# Reading the interface of a minibinder on a CheW-like domain

The surface this binder covers belongs to a CheW-like domain-containing protein from Entotheonella. It includes two strand edges with backbone groups available for pairing, hydrophobic side chains around them, and a loop containing proline and methionine.

Target sequence: MLLLPQRDVRTLESVLDIHTGHPPARGVGWLSYDHQEWPVYGMDAALNPVSDVPASQRICTLLILAEGYFGLLCSDITTVQGSAVEFRPLPPAMAKPNTPLSALALFRDRVGLVSTTMALAAHFHVNVATLTIT

Starting minibinder, 87 residues: SSSSSNSSENYVVLNLEEEDEPVDFEDEDGVIYPFTPEQFAALPDGGVSDKLTKKFEKAMKEKDKKKKLKKMRKFVKEYQKELKARQ

In silico complex, binder last:
């Protein structure tokens, strides 16, 4: 499970609305939102970018950047209060160079991997400089 | 209702897993994890054997999704055994 600040989420969209014909580098397609096209990315459980939409990932989470958006696929999404989460440092085995992960999150006997929208944008090499937020 | 402190921000929890059979850990809400909180807290920072550290690293290097999930499930099972052996 991957944790991101809820403030970073603009909206949730259906995977069925993604245009997959000419995907961006490291991505799976494009999503039309607010009269613009935004790149959409997916990851496997090891956080490797995928080239095709995984069959189980039916939700596209539109994440906020300073100058645009990008989509991130998932199979399910829930929320948790930050006060209910115990954050811990990444174990050495997970602390690879250029990892998008910043911490572990322990909550309700669950464990998640903490990231940020900026770290994920760097992970996918997202370029949104050609798009304007309106 | 009214907002209190902004020091406790909400998080979204995204599940990236396919429908493959998860490890045997299930919480009381029916959510299944590849790892328990104790397993993650004790993951290789000196709290587990070098063998388990190597297994985790090997699973993370696997490029095939199904093989990676299978290796991660094996790692979690071995990790659970090691935790029990320490009691």
């Amino acid at each position: 499970m991957l944790l991101l600040p809820q403030r970073d989420v603009r909206t949730l969209e259906s995977v069925l609305d993604i245009h997959t014909g000419h995907p961006p580098a490291r991505g799976v397609g494009w999503l039309s939102y607010d009269h613009q096209e935004w790149p959409v990315y997916g990851m496997d459980a090891a956080l490797n970018p995928v080239s095709d939409v995984p069959a189980s990932q039916r939700i596209c989470t539109l994440l906020i950047l300073a100058e645009g958006y990008f989509g991130l696929l998932c199979s399910d999404i829930t929320t948790v209060q930050g006060s209910a989460v115990e954050f811990r440092p990444l174990p050495p085995a997970m602390a690879k160079p250029n990892t998008p992960l910043s911490a572990l999150a322990l909550f309700r006997d669950r464990v998640g991997l903490v990231s940020t929208t900026m770290a994920l944008a760097a992970h996918f090499h997202v370029n949104v400089a050609t798009l304007t937020i309106t | 209702s009214s907002s209190s402190s902004n020091s406790s921000e909400n998080y979204v929890v995204l599940n990236l897993e396919e429908e493959d059979e998860p490890v045997d850990f299930e919480d009381e809400d029916g959510v299944i994890y590849p790892f328990t909180p104790e397993q993650f807290a004790a993951l290789p920072d000196g709290g587990v054997s070098d063998k388990l550290t190597k297994k985790f690293e090997k699973a993370m290097k696997e490029k095939d999704k199904k093989k990676k999930l299978k290796k991660m499930r094996k790692f979690v099972k071995e990790y659970q055994k090691e935790l029990k052996a320490r009691q």

The binder's first strand, N10 to N15, pairs with target L2, L4 and Q6 on one side and target S75, D76, T78 and V80 on the other. Elsewhere, binder F40 rests on target M94, and binder D45 on target P92.

All structures and binding outcomes here are computed, and none has been measured. Each design adds binder mutations to the best design so far, which I call the reference.

## Design 1: V31T and E38Q

Binding-wise, the V31T/E38Q variant is predicted to be improved. Neither original residue has a steady target contact. Now T31, in the third strand, grazes target R88, and Q38, in the first helix, packs against target A45. Binder F35 and A42 also pick up target M94 and L47, respectively. A neutral amide may suit the surface near alanine better than a carboxylate does, but the two mutations cannot be separated. Both carry forward.

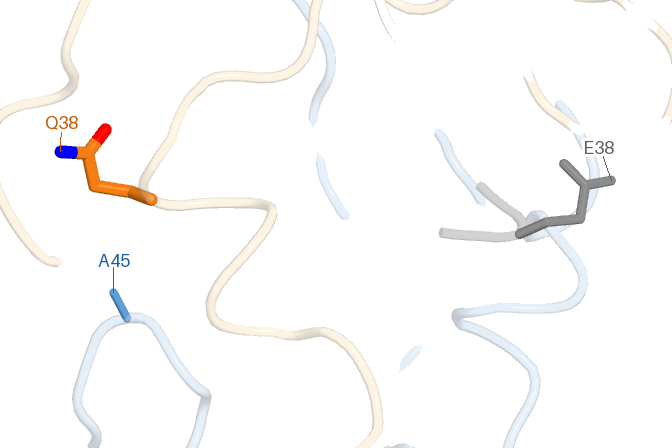
E38Q near target A45, with the old binder laid onto the new pose, the old side chain gray, the new one orange and the target blue. These views use one predicted model apiece and draw its polar contacts as dashes; some don't hold up in repeat predictions, and the text doesn't count them.

## Design 2: G46P

Benchmarked against the reference, G46P ranks higher for predicted binding. This loop position makes no lasting target contact as either residue, though binder F25 gains packing against target M94. Proline restricts the backbone, so it may help by organizing the loop. G46P joins the reference.

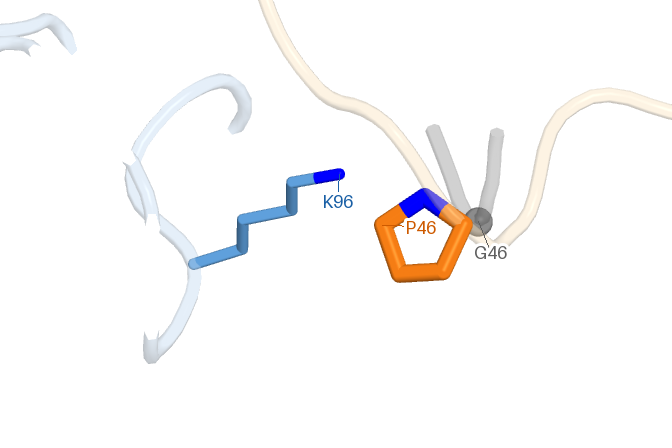
G46P, shown with target K96.

## Design 3: F35Y

For this binder, F35Y is predicted to hinder binding severely. Both rings reach from the third strand to target M94, L104 and V111, but packing is lost elsewhere, including binder F25 on target M94 and binder A42 on target A46. The added hydroxyl probably fits poorly among these nonpolar side chains. F35 stays.

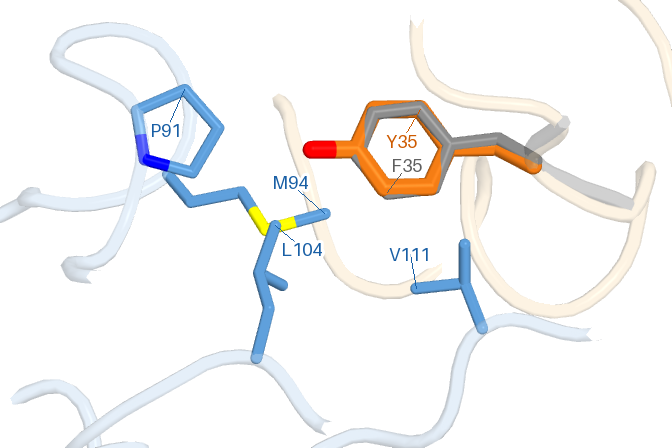
F35Y among target P91, M94, L104 and V111.

## Design 4: N15E and V48I

Per the model, binding after N15E and V48I moves sharply upward. E15 keeps the asparagine's backbone hydrogen bonds to target S75 and D76 and adds a salt bridge to target R110. Loop position 48 has no steady target contact before or after. Binder T31 also gains a hydrogen bond to target R88, while binder Y33 leaves target V111. The salt bridge is a tempting explanation, but V48I could be acting through the fold. Both mutations are kept.

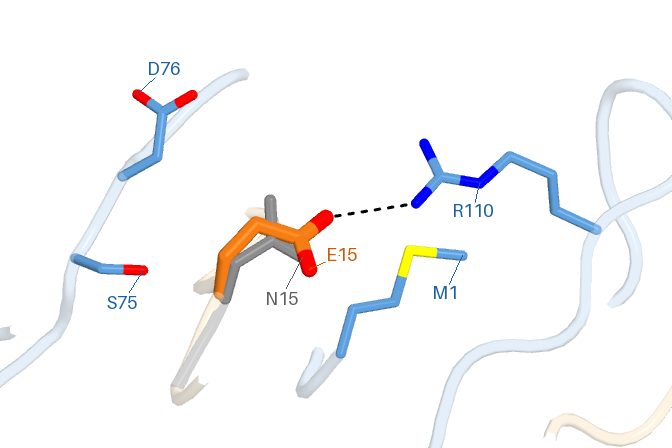
N15E with target M1, S75, D76 and R110.

## Design 5: D45E

The D45E variant is badly impaired in predicted binding. In the current reference this loop aspartate has no steady target partner, and glutamate only brushes target K96. The contacts do not explain so large a drop. The reference keeps D45.

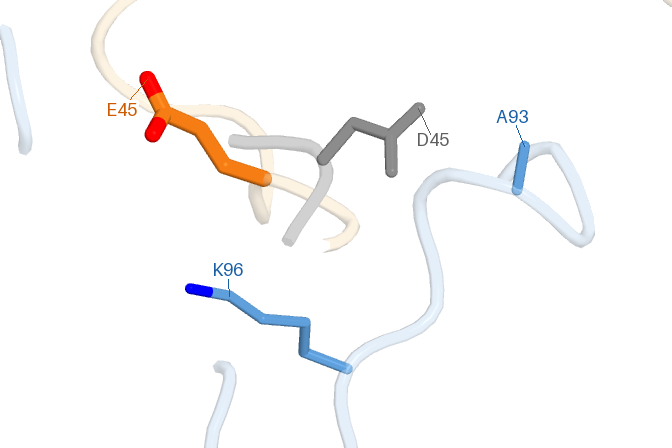
D45E with target A93 and K96.

## Design 6: V13Y and Q38M

Against the reference, V13Y with Q38M ranks far lower for predicted binding. V13, in the first strand, sits among target M1, L3, V80 and F107. Tyrosine preserves the backbone pairing but trades target V80 for G112, and binder E15 ends up near the like charge of target D76. M38 touches target A45 just as glutamine does. I suspect the bulky tyrosine, although it is not tested alone. Neither mutation is kept.

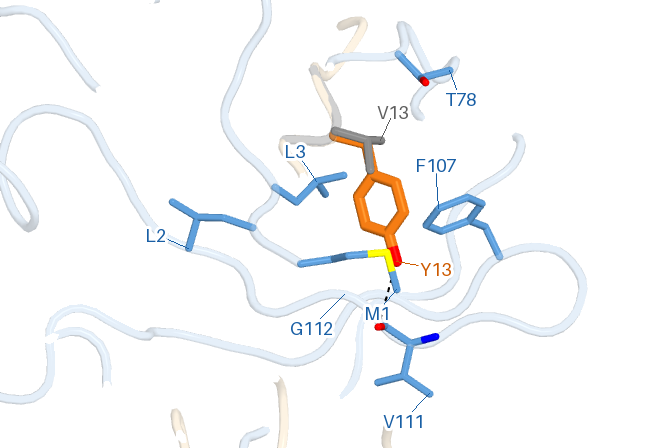
V13Y with surrounding target residues, including M1, L3, F107 and G112.

## Design 7: S5L and T31V

Together, S5L and T31V are essentially binding-neutral in the prediction. Leucine gives a previously unengaged loop position contacts with target F87 and A103. Restoring V31 replaces a hydrogen bond to target R88 with packing, and binder Y33 hydrogen-bonds to that arginine instead. Binder N10 and Y11 lose some packing, so gains and losses may cancel. The reference stands.

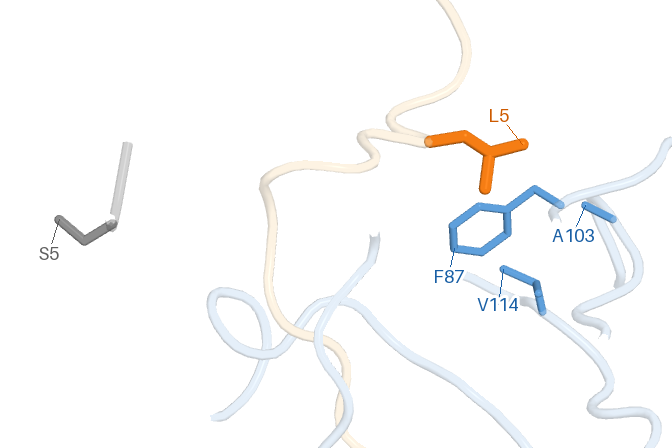
S5L near target F87, A103 and V114, with the old binder laid onto the new pose.

## Design 8: Y33L

Modelled binding after Y33L moves neither clearly up nor down. Leucine retains this third-strand position's packing against target L104 and L106 but gives up target R88, which forms a salt bridge with binder D27. Covering the two leucines apparently does not require an aromatic ring. With no clear gain, Y33 stays.

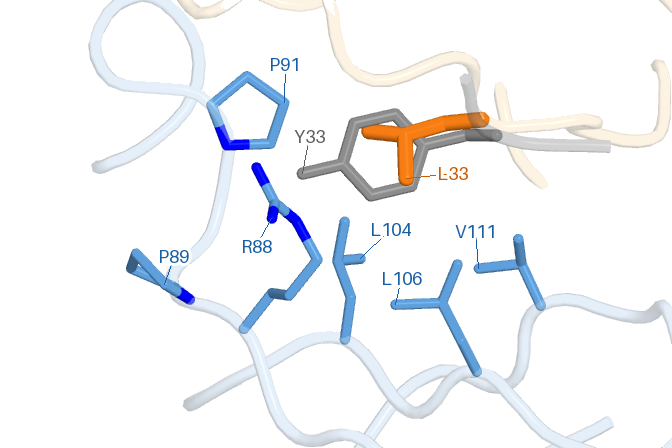
Y33L with nearby target residues, including R88, L104 and L106.

## Design 9: F25D and F35S

Binding-wise, the F25D/F35S variant is predicted to be heavily impaired. F25, in the second strand, covers target M94, and F35 covers target L104 and V111. Neither replacement holds a target contact, and the binder shifts position. Stripping out hydrophobic bulk is the likely cause, though each mutation's share is unknown. Both are dropped.

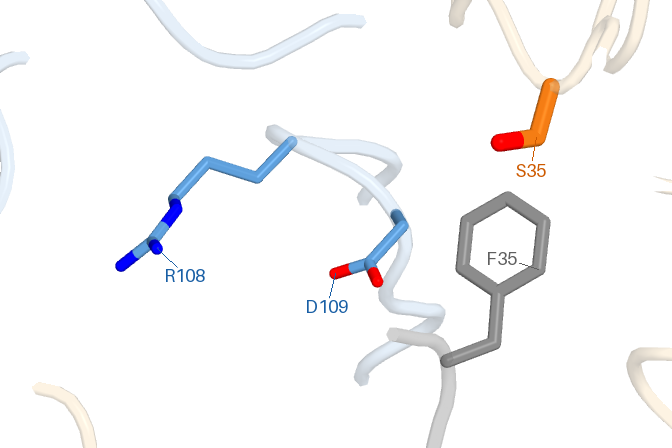
F35S with target R108 and D109, with the old binder laid onto the new pose.

## Design 10: E9Q and L14I

Compared with the reference, E9Q plus L14I ranks about equally for predicted binding. Just before the first strand, Q9 turns a salt bridge with target R7 into a hydrogen bond. Within the strand, I14 keeps target C74 and I77 and exchanges packing on target L72 for L2 and L4. Both positions retain their backbone pairing, which may explain the tolerance. The reference is unchanged.

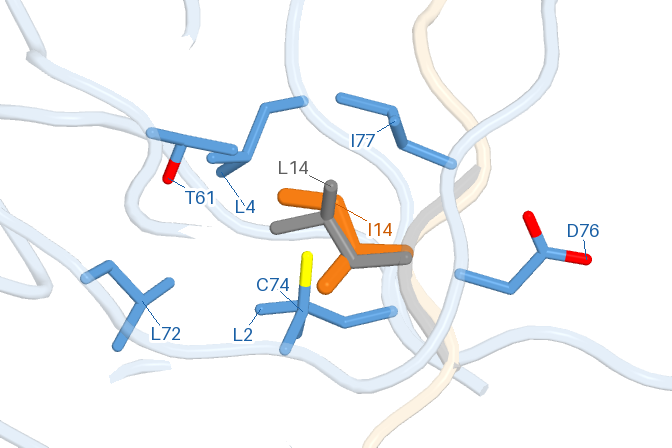
L14I among target residues including L2, L4, L72, C74 and I77.

## Design 11: Q38W

For this binder, Q38W is expected to hinder binding. Glutamine touches target A45, while tryptophan also reaches target M1 and L113. However, binder E19 loses its hydrogen bond to the backbone of target M1, and binder A42 leaves target A46. The large ring may disturb its neighbours more than its extra packing is worth. Q38 stays.

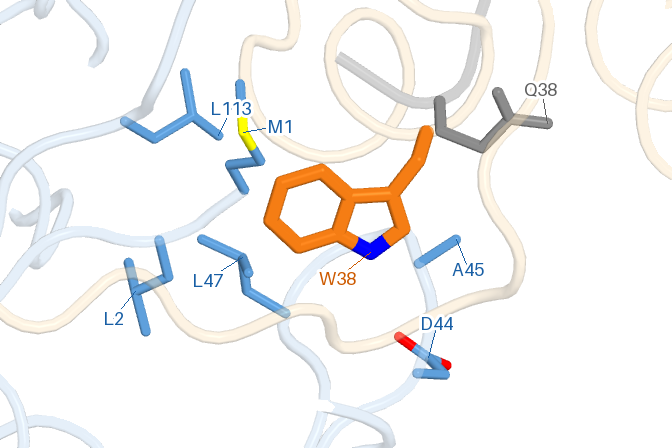
Q38W with nearby target residues, including M1, A45 and L113.

## Design 12: L43M and P44E

Per the model, binding after L43M and P44E moves steeply downward. In the reference, these loop residues rest on target M94 and K96, respectively. Binder M43 only skims target P91 and A93, while E44 lies against target R88, P89 and P91. Binder Y79 also loses target M94. The loop appears to settle less favorably, and either mutation could be responsible. Neither carries forward.

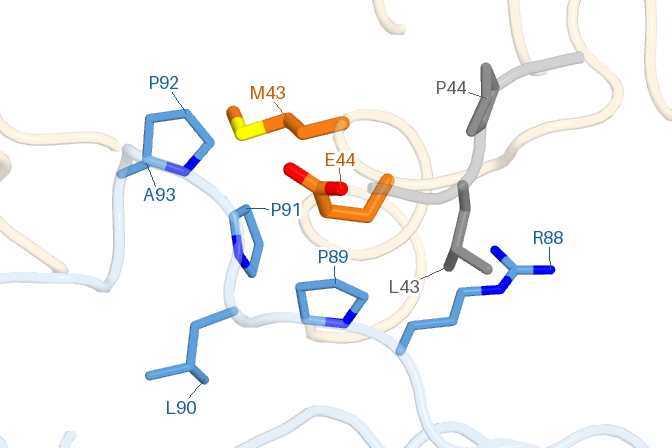
P44E and L43M along target R88 to A93, with the old binder laid onto the new pose.

## Design 13: E15F

Predicted binding of the E15F variant is about unchanged. Phenylalanine loses the salt bridge to target R110, keeps the backbone bonds to target S75 and D76, and adds packing against target M1. The salt bridge therefore looks dispensable: either the new packing compensates, or the gain in design 4 owes much to V48I. E15 remains.

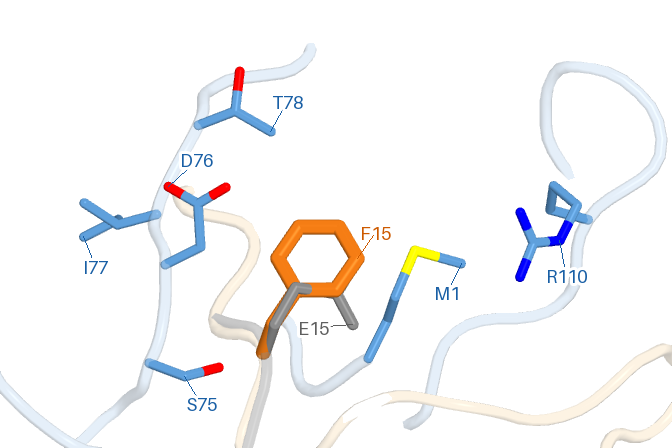
E15F with target residues including M1, S75, D76 and R110.

## Design 14: P44A

Benchmarked against the reference, P44A ranks far lower for computed binding. Where proline meets target K96, alanine meets target P91 and L104, and the binder's pose shifts. Binder E19 and T31 lose their hydrogen bonds to the target. This single mutation suggests that proline's ring holds the loop in a useful shape, which also fits design 12. P44 stays.

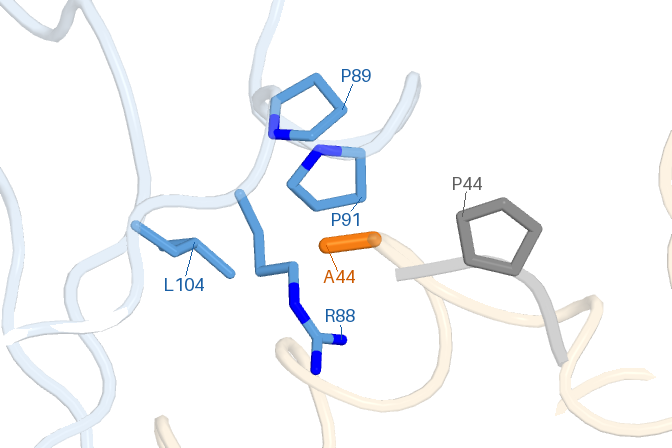
P44A near target R88, P89, P91 and L104, with the old binder laid onto the new pose.

## Design 15: A42M and L43P

A42M with L43P is predicted to hinder binding greatly. At the end of the first helix, M42 keeps alanine's contacts with target A46 and L47 and adds target L101 and L113. Position 43 switches from target M94 to K96, binder P44 loses that lysine, and binder F25 and Y79 both leave target M94. As in design 12, uncovering this methionine is a plausible cost, though neither mutation is isolated. Both are discarded.

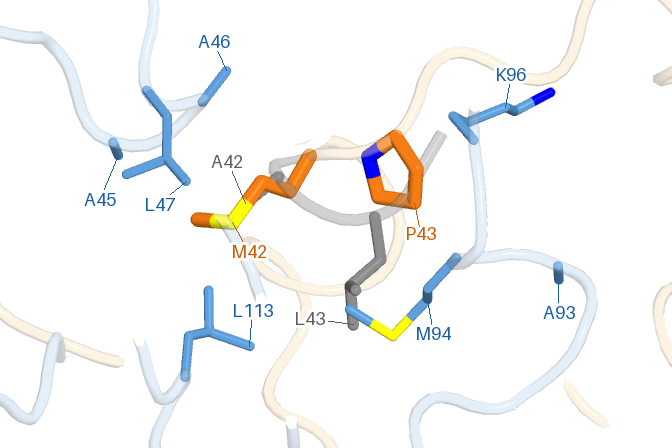
A42M and L43P with target residues including A46, L47, M94, K96 and L113.

## Design 16: F35M and R86K

Modelled binding after F35M and R86K falls far below the reference. M35 keeps target V111 but loses target L104, and binder Y33 gains contact with target V111. Position 86, in the third helix, has no steady target contact as either residue. Losing the phenyl ring is the likelier cause, given the other position 35 variants, but R86K cannot be excluded. Neither is kept.

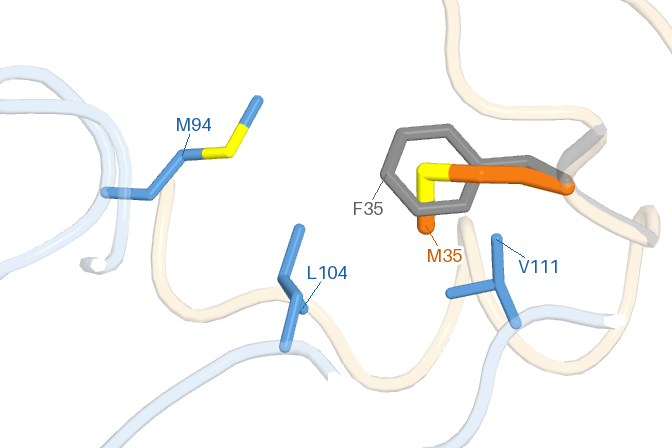
F35M with target M94, L104 and V111.

## The best design

Design 4 is the overall best, carrying N15E, V31T, E38Q, G46P and V48I. Its predicted binding is far better than the starting design's, and its interface is modelled with confidence.

Final sequence: SSSSSNSSENYVVLELEEEDEPVDFEDEDGTIYPFTPQQFAALPDPGISDKLTKKFEKAMKEKDKKKKLKKMRKFVKEYQKELKARQ

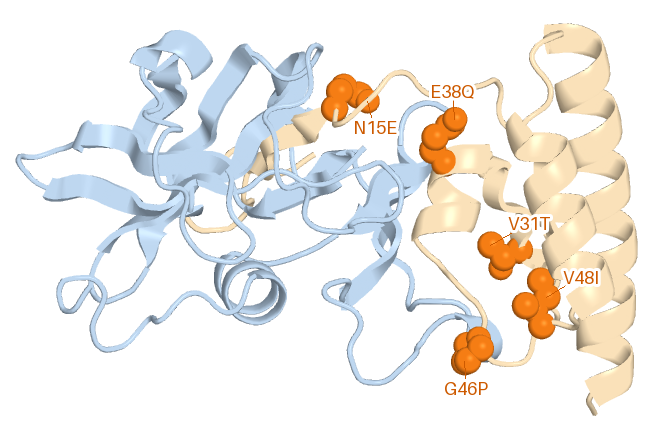
The final complex, with the target pale blue, the binder pale orange and side chains that differ from the start as orange spheres.

## What this target wants from a binder

The predictions favor a strand paired along both edges, at binder positions 10 to 15, with hydrophobic side chains at 11 to 14. Compact valine is the safer choice at 13. Position 14 appears to accept leucine or isoleucine, and 15 takes glutamate or phenylalanine.

They also favor nonpolar cover for two patches. Binder F35 covers target L104 and V111, with tyrosine or leucine alongside at 33, while binder F25, L43 and Y79 gather around target M94. The favored binder loop has P44, D45 and P46, the last helping without a steady target contact. Binder T31, Q38 and I48 are worth keeping, though each is supported only as part of a pair.

The predictions argue against tyrosine at binder position 35, and less directly against serine or methionine there. They also disfavor tryptophan at 38, glutamate at 45, replacing P44, and combinations that pull the binder off target M94. Extra contacts alone are a poor guide, so check what each mutation costs elsewhere in the interface.